# Binding a helical surface of a cyanobacterial aminotransferase-fold enzyme

How does a binder cover greasy side chains when charged ones sit right beside them? Burying nonpolar surface is favorable, but burying a charge without a partner is costly. Our target, a class V-fold PLP-dependent aminotransferase-family enzyme from Oscillatoriophycideae, poses this problem to a nanobody. Every structure and outcome here is a computational prediction, with no experimental measurement behind it.

Target sequence: MVSQTGLIFPIKQLVGELANRGVDVLVDGAHAPGMVALNLEEIGAAYYTGNCHKWLCAPKGAAFLYVRRDKQDSIRPTTISHGANSPRADKSRFQLEFDWMGTVDPSPYLCVPVAIDFMGSLLSGGWPELMAKNHDLALAGRQILADKLDLPLPCPDEMVGSMAVIPLADEQPDAAATGGIPPLQEVLWQIFKIEVPVIPWPDSSKRLVRISAQFYNTLPQYEYLAKALAELTGNSAGDSQKT

Starting nanobody: QVQLQESGGGLVAAGGSLRLSCAASGNTSNIKETGWYRQAPGKERELVASINVFGLIDYADSVKGRFTISRDNAKNTVYLAMASLKPEDTAVYYCAAKKVYGGFFGGGPLGIYEYWGQGTQVTVSS

The predicted pose of the binder on its target:
Amino acid sequence: MVSQTGLIFPIKQLVGELANRGVDVLVDGAHAPGMVALNLEEIGAAYYTGNCHKWLCAPKGAAFLYVRRDKQDSIRPTTISHGANSPRADKSRFQLEFDWMGTVDPSPYLCVPVAIDFMGSLLSGGWPELMAKNHDLALAGRQILADKLDLPLPCPDEMVGSMAVIPLADEQPDAAATGGIPPLQEVLWQIFKIEVPVIPWPDSSKRLVRISAQFYNTLPQYEYLAKALAELTGNSAGDSQKT
Amino acid sequence: QVQLQESGGGLVAAGGSLRLSCAASGNTSNIKETGWYRQAPGKERELVASINVFGLIDYADSVKGRFTISRDNAKNTVYLAMASLKPEDTAVYYCAAKKVYGGFFGGGPLGIYEYWGQGTQVTVSS
Repeated sequence: MVSQTGLIFPIKQLVGELANRGVDVLVDGAHAPGMVALNLEEIGAAYYTGNCHKWLCAPKGAAFLYVRRDKQDSIRPTTISHGANSPRADKSRFQLEFDWMGTVDPSPYLCVPVAIDFMGSLLSGGWPELMAKNHDLALAGRQILADKLDLPLPCPDEMVGSMAVIPLADEQPDAAATGGIPPLQEVLWQIFKIEVPVIPWPDSSKRLVRISAQFYNTLPQYEYLAKALAELTGNSAGDSQKT
Repeated sequence: QVQLQESGGGLVAAGGSLRLSCAASGNTSNIKETGWYRQAPGKERELVASINVFGLIDYADSVKGRFTISRDNAKNTVYLAMASLKPEDTAVYYCAAKKVYGGFFGGGPLGIYEYWGQGTQVTVSS
């Protein structure tokens, strides 16, 4: 999963190909937990990181590091706590060193099981139904935007999780951000009350609009966004787009 | 350049009604939102009501159910109907328009320009 574009890559295949070449892989799966089904042992990456505060909806500060067993002896945390000196025999040295991070507030980590149970309880079909509904809604929202703006879909459906992007059909130079906020994102928020990321991609002269879909989002929300974007594209061309 | 002219302010007894008008003139193209703001003595200017190009309306909590914003596009005029007025509603009322220029196909980066009227006094006597 690539955060800027929301694209899902075939990570298991990529990790497998790199492993065949003797290359260890770190996968930064920041958005994947709670968006797609994960089996970290099947992926086979040497290292995998994920965020618990995005699609699992745990408090900020909750994240995890998976280390494949054959790599655990070769890695140590940057802060070594009491775990490195523990006499406990019921845990590996890796678990002892990484499970306790000194004076870090543990509250976000303690909330993770509750958040997983809560999100899994929202629909009778649990997590599989939730992820499938979010995916279908992202596809529908993407199609609404593409149809309204007369833009092509940027990727196949299987590369979409619960986020989708529409590249905008403009060629303007990148505008200086007003306090670091892209101007289009600011106009959408101030005038239309829409909060969505607007991302420079692939370079500073181009922009993406990224939508996110959760079970409480509705199709009229994406229709309103599409209408607002169409209103702003017409302004830029001046009134010459009228026949 | 957009010019905004407020009218309809004045003195009114508590429980009374007033209707403010904001007439826009000059280059009114690309106005995407018009709103009413107020500033009581010693306080900061605050939003009262706004209406965007699609008719989405936003009211301050303190005026919901008592004030109504409306728009006449043929006259380039936005109205604020104020009912059940309270002494706390005493303020200078300003009309503001947000104009958007630039964008995807040219004219530079998107930007918001704000244009303000000179204000009209509303005084509600107890």

Numbering runs sequentially along each chain, without an antibody scheme. Substitutions are always in the binder, and residues numbered above 126 are always the target's. The site mixes helical Ile191, Phe192 and Tyr224 with charged Lys193 and Glu231. Each candidate is built from, and compared with, the baseline: the best design so far.

## The CDR3 tip and its neighboring loops

Arginines in place of Ser29 and Phe105 are likely to be highly detrimental to binding. Ser29, in CDR1, has no steady contact, while Phe105, in CDR3, rests against target Thr233, Ser236 and Ala237. No reliable pose emerges, so neither substitution can be singled out.

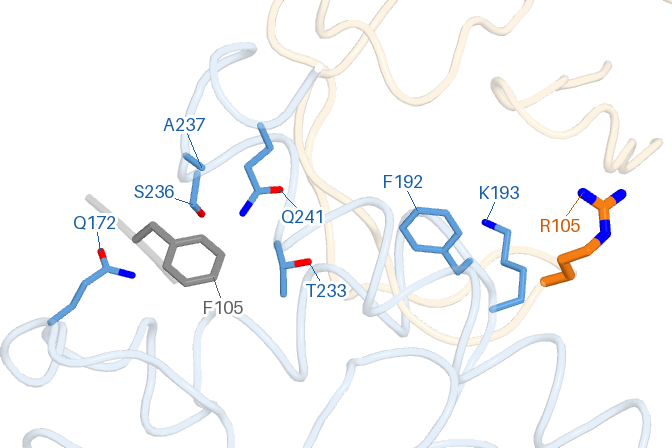
Arginine in place of Phe105, overlaid on the baseline pose near target Thr233, Ser236 and Ala237, with the old side chain gray, the new orange and target residues blue. These views use one predicted model apiece and draw its polar contacts as dashes; some don't hold up in repeat predictions, and the text doesn't count them.

If asparagine is introduced in place of Leu56 and threonine in place of Phe105, predicted binding weakens sharply. Leu56, in CDR2, lies against target Lys193. Both replacements are more polar and may give up nonpolar packing, though the complex is too uncertain to inspect.

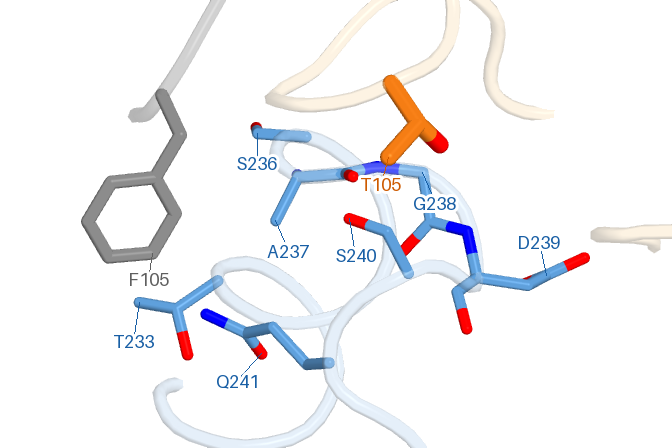
Threonine in place of Phe105, overlaid on the baseline pose near target Thr233, Ser236 and Ala237.

With isoleucine in place of Val53, leucine in place of Phe104 and arginine in place of Phe105, the modelled complex forms far less readily. Val53 touches target Phe192 and Glu231, and Phe104 touches Leu168, Asp170, Arg207 and Thr233. Three packing residues change together, and no dependable pose remains.

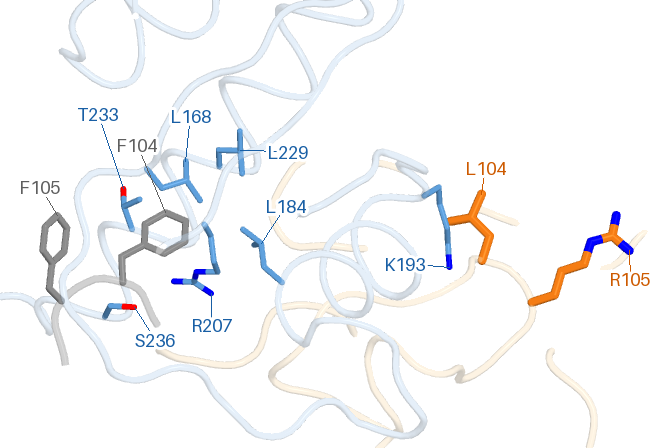
Leucine and arginine in place of Phe104 and Phe105, overlaid on the baseline pose near target Leu168, Arg207 and Thr233.

Next come arginine in place of Asn52, isoleucine in place of Leu56 and arginine in place of Gly106. The predicted verdict is a severely impaired binder, with no settled pose. Asn52 hydrogen-bonds to target Tyr224 and the Ile191 backbone, a geometry that a long arginine probably cannot reproduce.

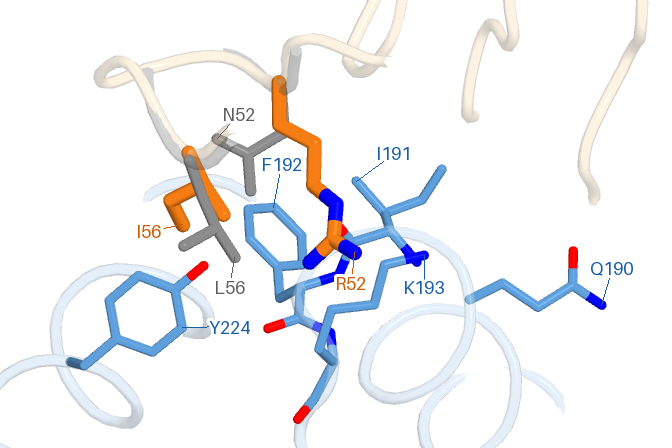
Arginine and isoleucine in place of Asn52 and Leu56, overlaid on the baseline pose near target Ile191, Lys193 and Tyr224.

## CDR1 beside Ile191 and Glu231

For tyrosine in place of Lys32, asparagine in place of Gly103 and arginine in place of Phe105, the computed result is tighter binding. Lys32 touches target Ile191, forms a salt bridge with Glu231 and hydrogen-bonds to Asn235. In a shifted pose, Tyr32 keeps Ile191, adds Phe192 and Leu232, and hydrogen-bonds to Glu231. A ring with a hydroxyl plausibly suits this mixed surface, although its effect is not isolated. Asn103 has no steady contact, and Arg105 only grazes Thr233 and Gly234. All three enter the baseline, so Arg105 alone cannot explain the earlier losses.

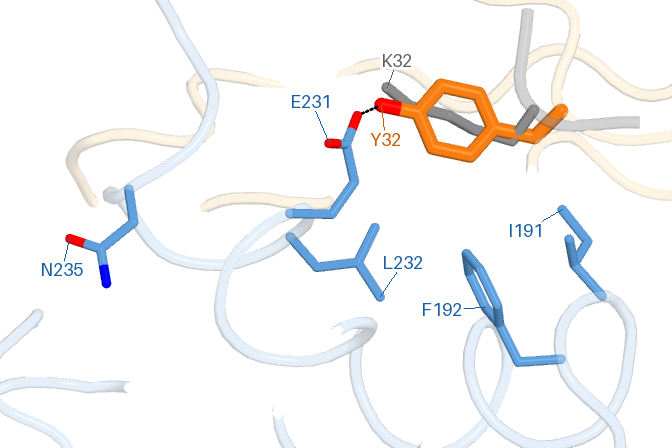
Tyrosine in place of Lys32, among target Ile191, Phe192, Glu231 and Leu232.

Methionine in place of Tyr32, with phenylalanine in place of Glu33, is likely to harm binding greatly. No convincing pose appears. Methionine lacks the hydroxyl for target Glu231, and phenylalanine cannot maintain Glu33's salt bridge with target Lys193.

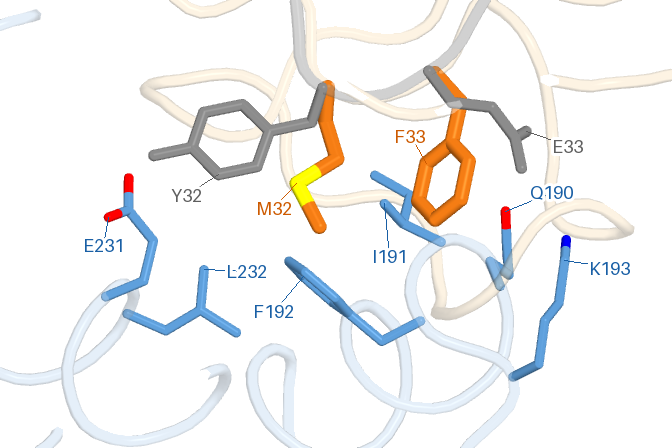
Methionine and phenylalanine in place of Tyr32 and Glu33, overlaid on the baseline pose near target Ile191, Lys193 and Glu231.

If we put leucine in place of Tyr32, glutamine in place of Asn52 and tyrosine in place of Phe104, binding is expected to weaken. Leu32 retains only target Ile191 and Phe192. The longer Gln52 keeps the hydrogen bond to Tyr224 but loses the one to Ile191, and Tyr104 finds no steady partner. Leu56 moves from Lys193 to Tyr224, and Glu33's salt bridge disappears. These lost polar contacts may explain the decline.

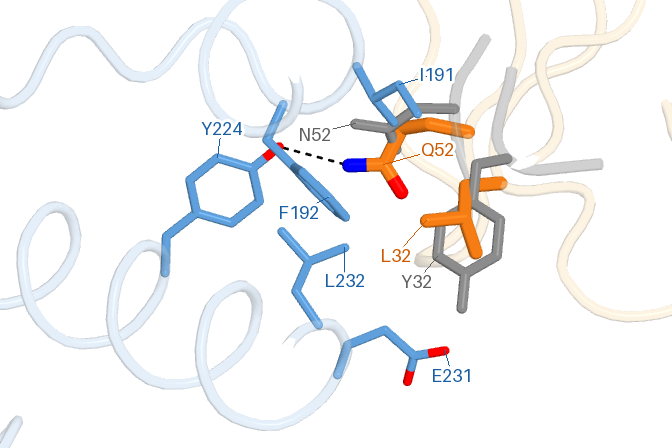
Leucine and glutamine in place of Tyr32 and Asn52, near target Ile191, Phe192 and Tyr224.

## The CDR3 flank and CDR1

With isoleucines in place of Pro109 and Leu110 and serine in place of Gly111, the modelled complex forms less readily. Pro109 nestles against target Leu184, Val187 and Leu232, whereas Ile109 reaches only Pro173. Ile110 and Phe104 gain packing on Pro183 and Leu184 respectively, but Ser111 finds no steady contact and Lys98 leaves Ile191. The pose shifts, perhaps because replacing proline and glycine reshapes the loop.

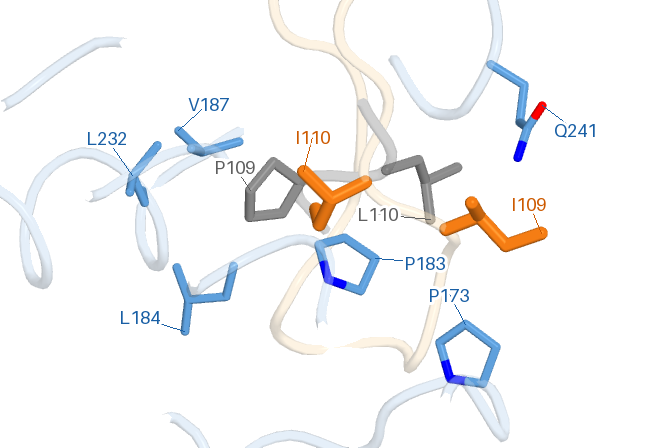
Isoleucines in place of Pro109 and Leu110, near target Pro173, Pro183 and Leu184.

Consider lysine in place of Tyr32, aspartate in place of Glu33 and glutamate in place of Gly108. The prediction is a much poorer binder with no trustworthy pose. Lysine surrenders the ring's packing, aspartate may be too short for target Lys193, and glutamate adds charge where glycine merely brushes Arg207 and Leu232.

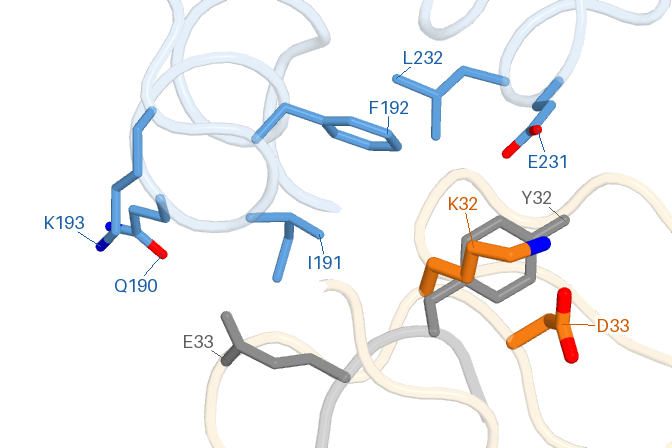
Lysine and aspartate in place of Tyr32 and Glu33, overlaid on the baseline pose near target Ile191, Lys193 and Glu231.

Valine in place of Tyr32, isoleucine in place of Val100 and tyrosine in place of Arg105 give weaker computed binding. Val32 reaches only target Ile191. As the pose shifts, position 100 trades Val187 for Leu232, and Tyr105 settles against Ala169 and Thr233. The new packing apparently fails to repay the losses, which include Glu33's salt bridge and Ile112's contact with Gln190.

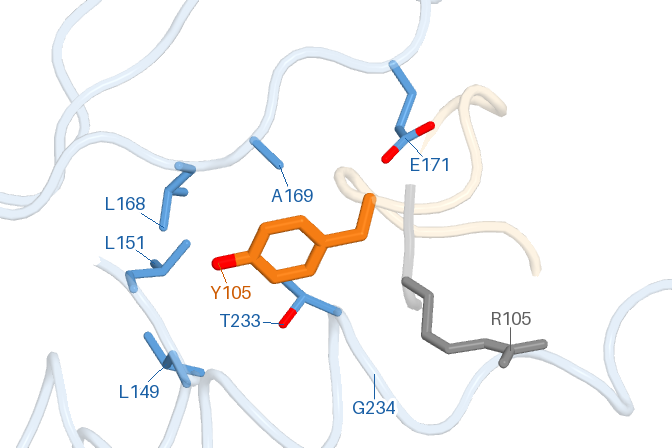
Tyrosine in place of Arg105 near target Ala169 and Thr233, with the baseline binder overlaid on the new pose.

## Around Phe192 and Tyr224

Threonine in place of Asn30, with tyrosines in place of Phe54 and Leu56, is likely to be very damaging to binding. Asn30 has no steady contact, but Phe54 sits among target Phe192, Tyr224, Lys227, Ala228 and Glu231. An added hydroxyl there, or a ring at 56, could crowd the fit, though no reliable pose confirms this.

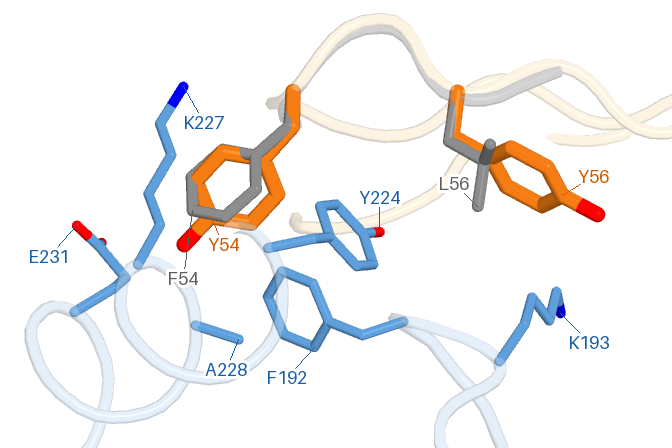
Tyrosines in place of Phe54 and Leu56, overlaid on the baseline pose near target Phe192, Lys193 and Tyr224.

If histidine goes in place of Tyr32, tyrosine in place of Lys98 and leucine in place of Phe104, predicted binding falls steeply. Tyr32 and Lys98 both cover target Ile191, while Phe104 only skims Leu232 and Thr233. Disturbing Ile191 twice may be responsible, but the pose is unresolved.

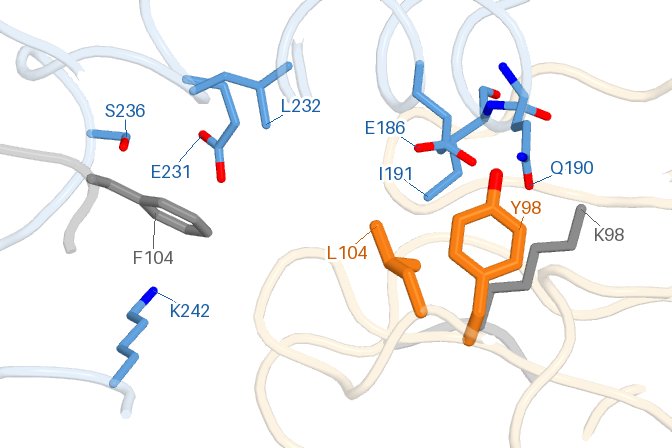
Tyrosine and leucine in place of Lys98 and Phe104, overlaid on the baseline pose near target Ile191 and Leu232.

With leucine in place of Tyr32, isoleucine in place of Asn52 and asparagine in place of Gly107, the modelled complex forms much less readily. Leu32 touches target Ile191, Phe192 and Glu231, and Ile52 touches Phe192 and Tyr224, but their predecessors' hydrogen bonds are gone. Asn107 has no steady partner. Lys193 loses both Glu33 and Leu56 and now lies near the binder's Lys98, a probable repulsion.

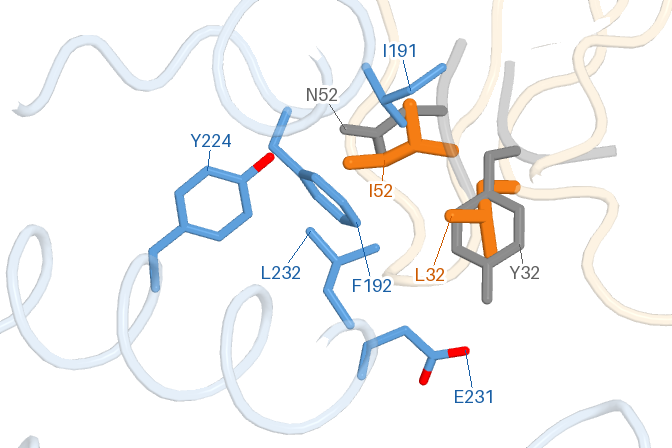
Leucine and isoleucine in place of Tyr32 and Asn52, near target Ile191, Phe192 and Tyr224.

Now take asparagine in place of Tyr32, leucine in place of Phe54 and tyrosine in place of Phe104. The predicted verdict is a roughly equivalent binder. Asn32 only brushes target Ile191 and Glu231, while Leu54 keeps Phe54's partners except Glu231. In a shifted pose, Tyr104 lies against Leu168, Leu184, Leu229, Leu232 and Thr233 and makes a backbone hydrogen bond with Arg207. These gains may offset the loss at 32. The baseline stands.

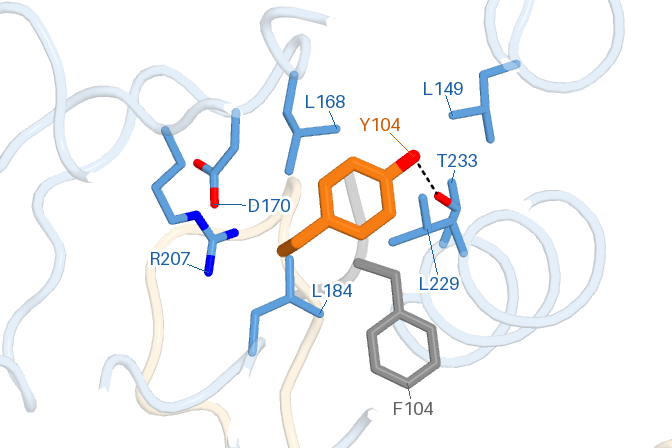
Tyrosine in place of Phe104 near target Leu168, Leu184 and Arg207, with the baseline binder overlaid on the new pose.

## The glycine-rich stretch of CDR3

Asparagine in place of Gly102 and tyrosine in place of Phe104 leave computed binding essentially unaltered. The pose shifts: Asn102 grazes target Glu231 and Leu232, Tyr104 rests on Thr233 and Gly234, and Arg105 forms a salt bridge with Glu231. Extra contacts need not mean an improvement, and neither substitution is kept.

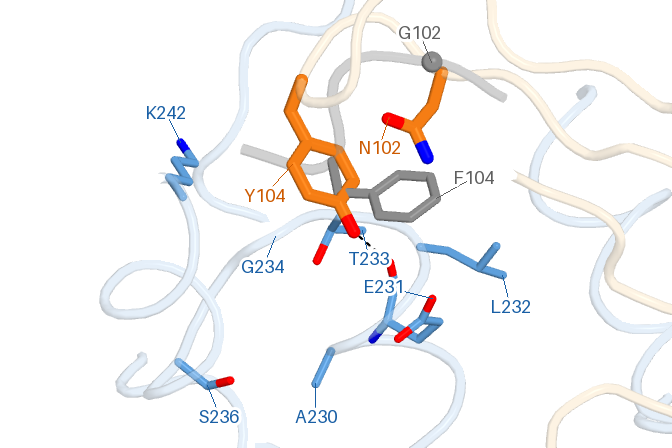
Asparagine and tyrosine in place of Gly102 and Phe104, near target Glu231, Thr233 and Gly234.

Tyrosine in place of Asn52, with leucines in place of Asn103 and Gly107, is likely to impair binding severely. Positions 103 and 107 contribute little contact, so suspicion falls on a bulky ring displacing Asn52's hydrogen bonds. No credible pose is available to check this.

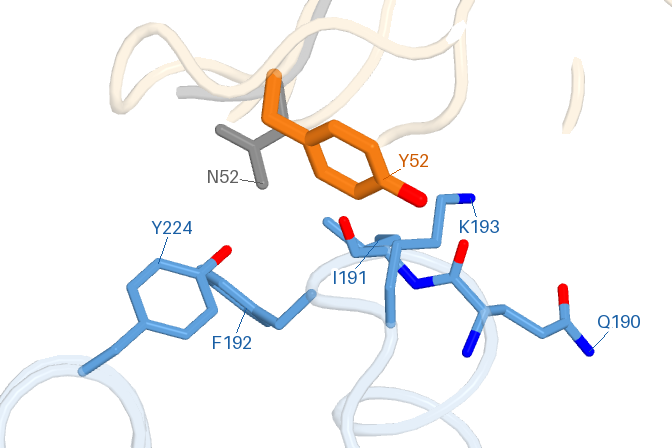
Tyrosine in place of Asn52, overlaid on the baseline pose near target Ile191 and Tyr224.

If leucine is introduced in place of Tyr101 and arginine in place of Gly111, binding is predicted to improve. Tyr101 has no steady contact, Gly111 just grazes target Pro183, and neither replacement engages the target steadily. Their contacts do not explain the gain, though the pose shifts, suggesting an indirect effect on the loop. Both are kept.

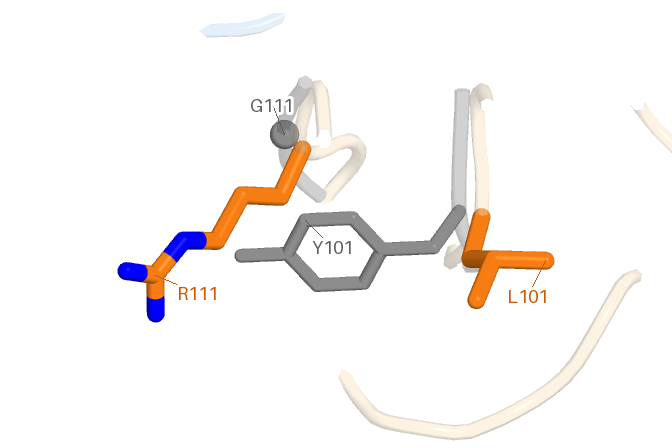
Leucine and arginine in place of Tyr101 and Gly111, with no target residue close enough to draw.

## What the target asks of a binder

The best design carries Tyr32, Leu101, Asn103, Arg105 and Arg111. Its predicted binding is far better than the starting nanobody's, with moderate confidence in the interface.

Final nanobody: QVQLQESGGGLVAAGGSLRLSCAASGNTSNIYETGWYRQAPGKERELVASINVFGLIDYADSVKGRFTISRDNAKNTVYLAMASLKPEDTAVYYCAAKKVLGNFRGGGPLRIYEYWGQGTQVTVSS

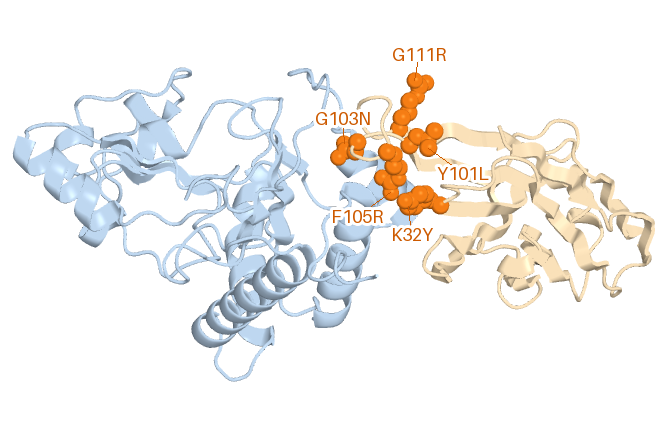
The final complex, with the target pale blue, the binder pale orange and side chains differing from the start as orange spheres.

Because substitutions come in groups, the lessons for single positions are inferences. The predictions favor nonpolar cover for target Ile191 and Phe192, edged with well-placed polar partners. Tyrosine at binder position 32 supplies both, packing there while hydrogen-bonding to Glu231. Compact Asn52 links the Ile191 backbone and Tyr224, while Glu33 and Leu56 meet the charge and flank of Lys193. Position 54 suits a hydrophobic side chain between Phe192 and Ala228, with leucine tolerated in one combination.

In CDR3, the predictions favor keeping Lys98, Val100, Pro109, Leu110 and Ile112 along the target helix from Pro183 to Ile191. The tip is more adaptable: in the final pose, Asn103 hydrogen-bonds to Asp170, Phe104 lies against Leu232 through Gly234, and Arg105 hydrogen-bonds to the backbone of Glu231 and Leu232.

The predictions argue against replacing Asn52, Glu33 or Leu56, against exchanging hydrogen bonds for nonpolar bulk, and against leaving target Lys193 beside a positive charge without its acidic partner.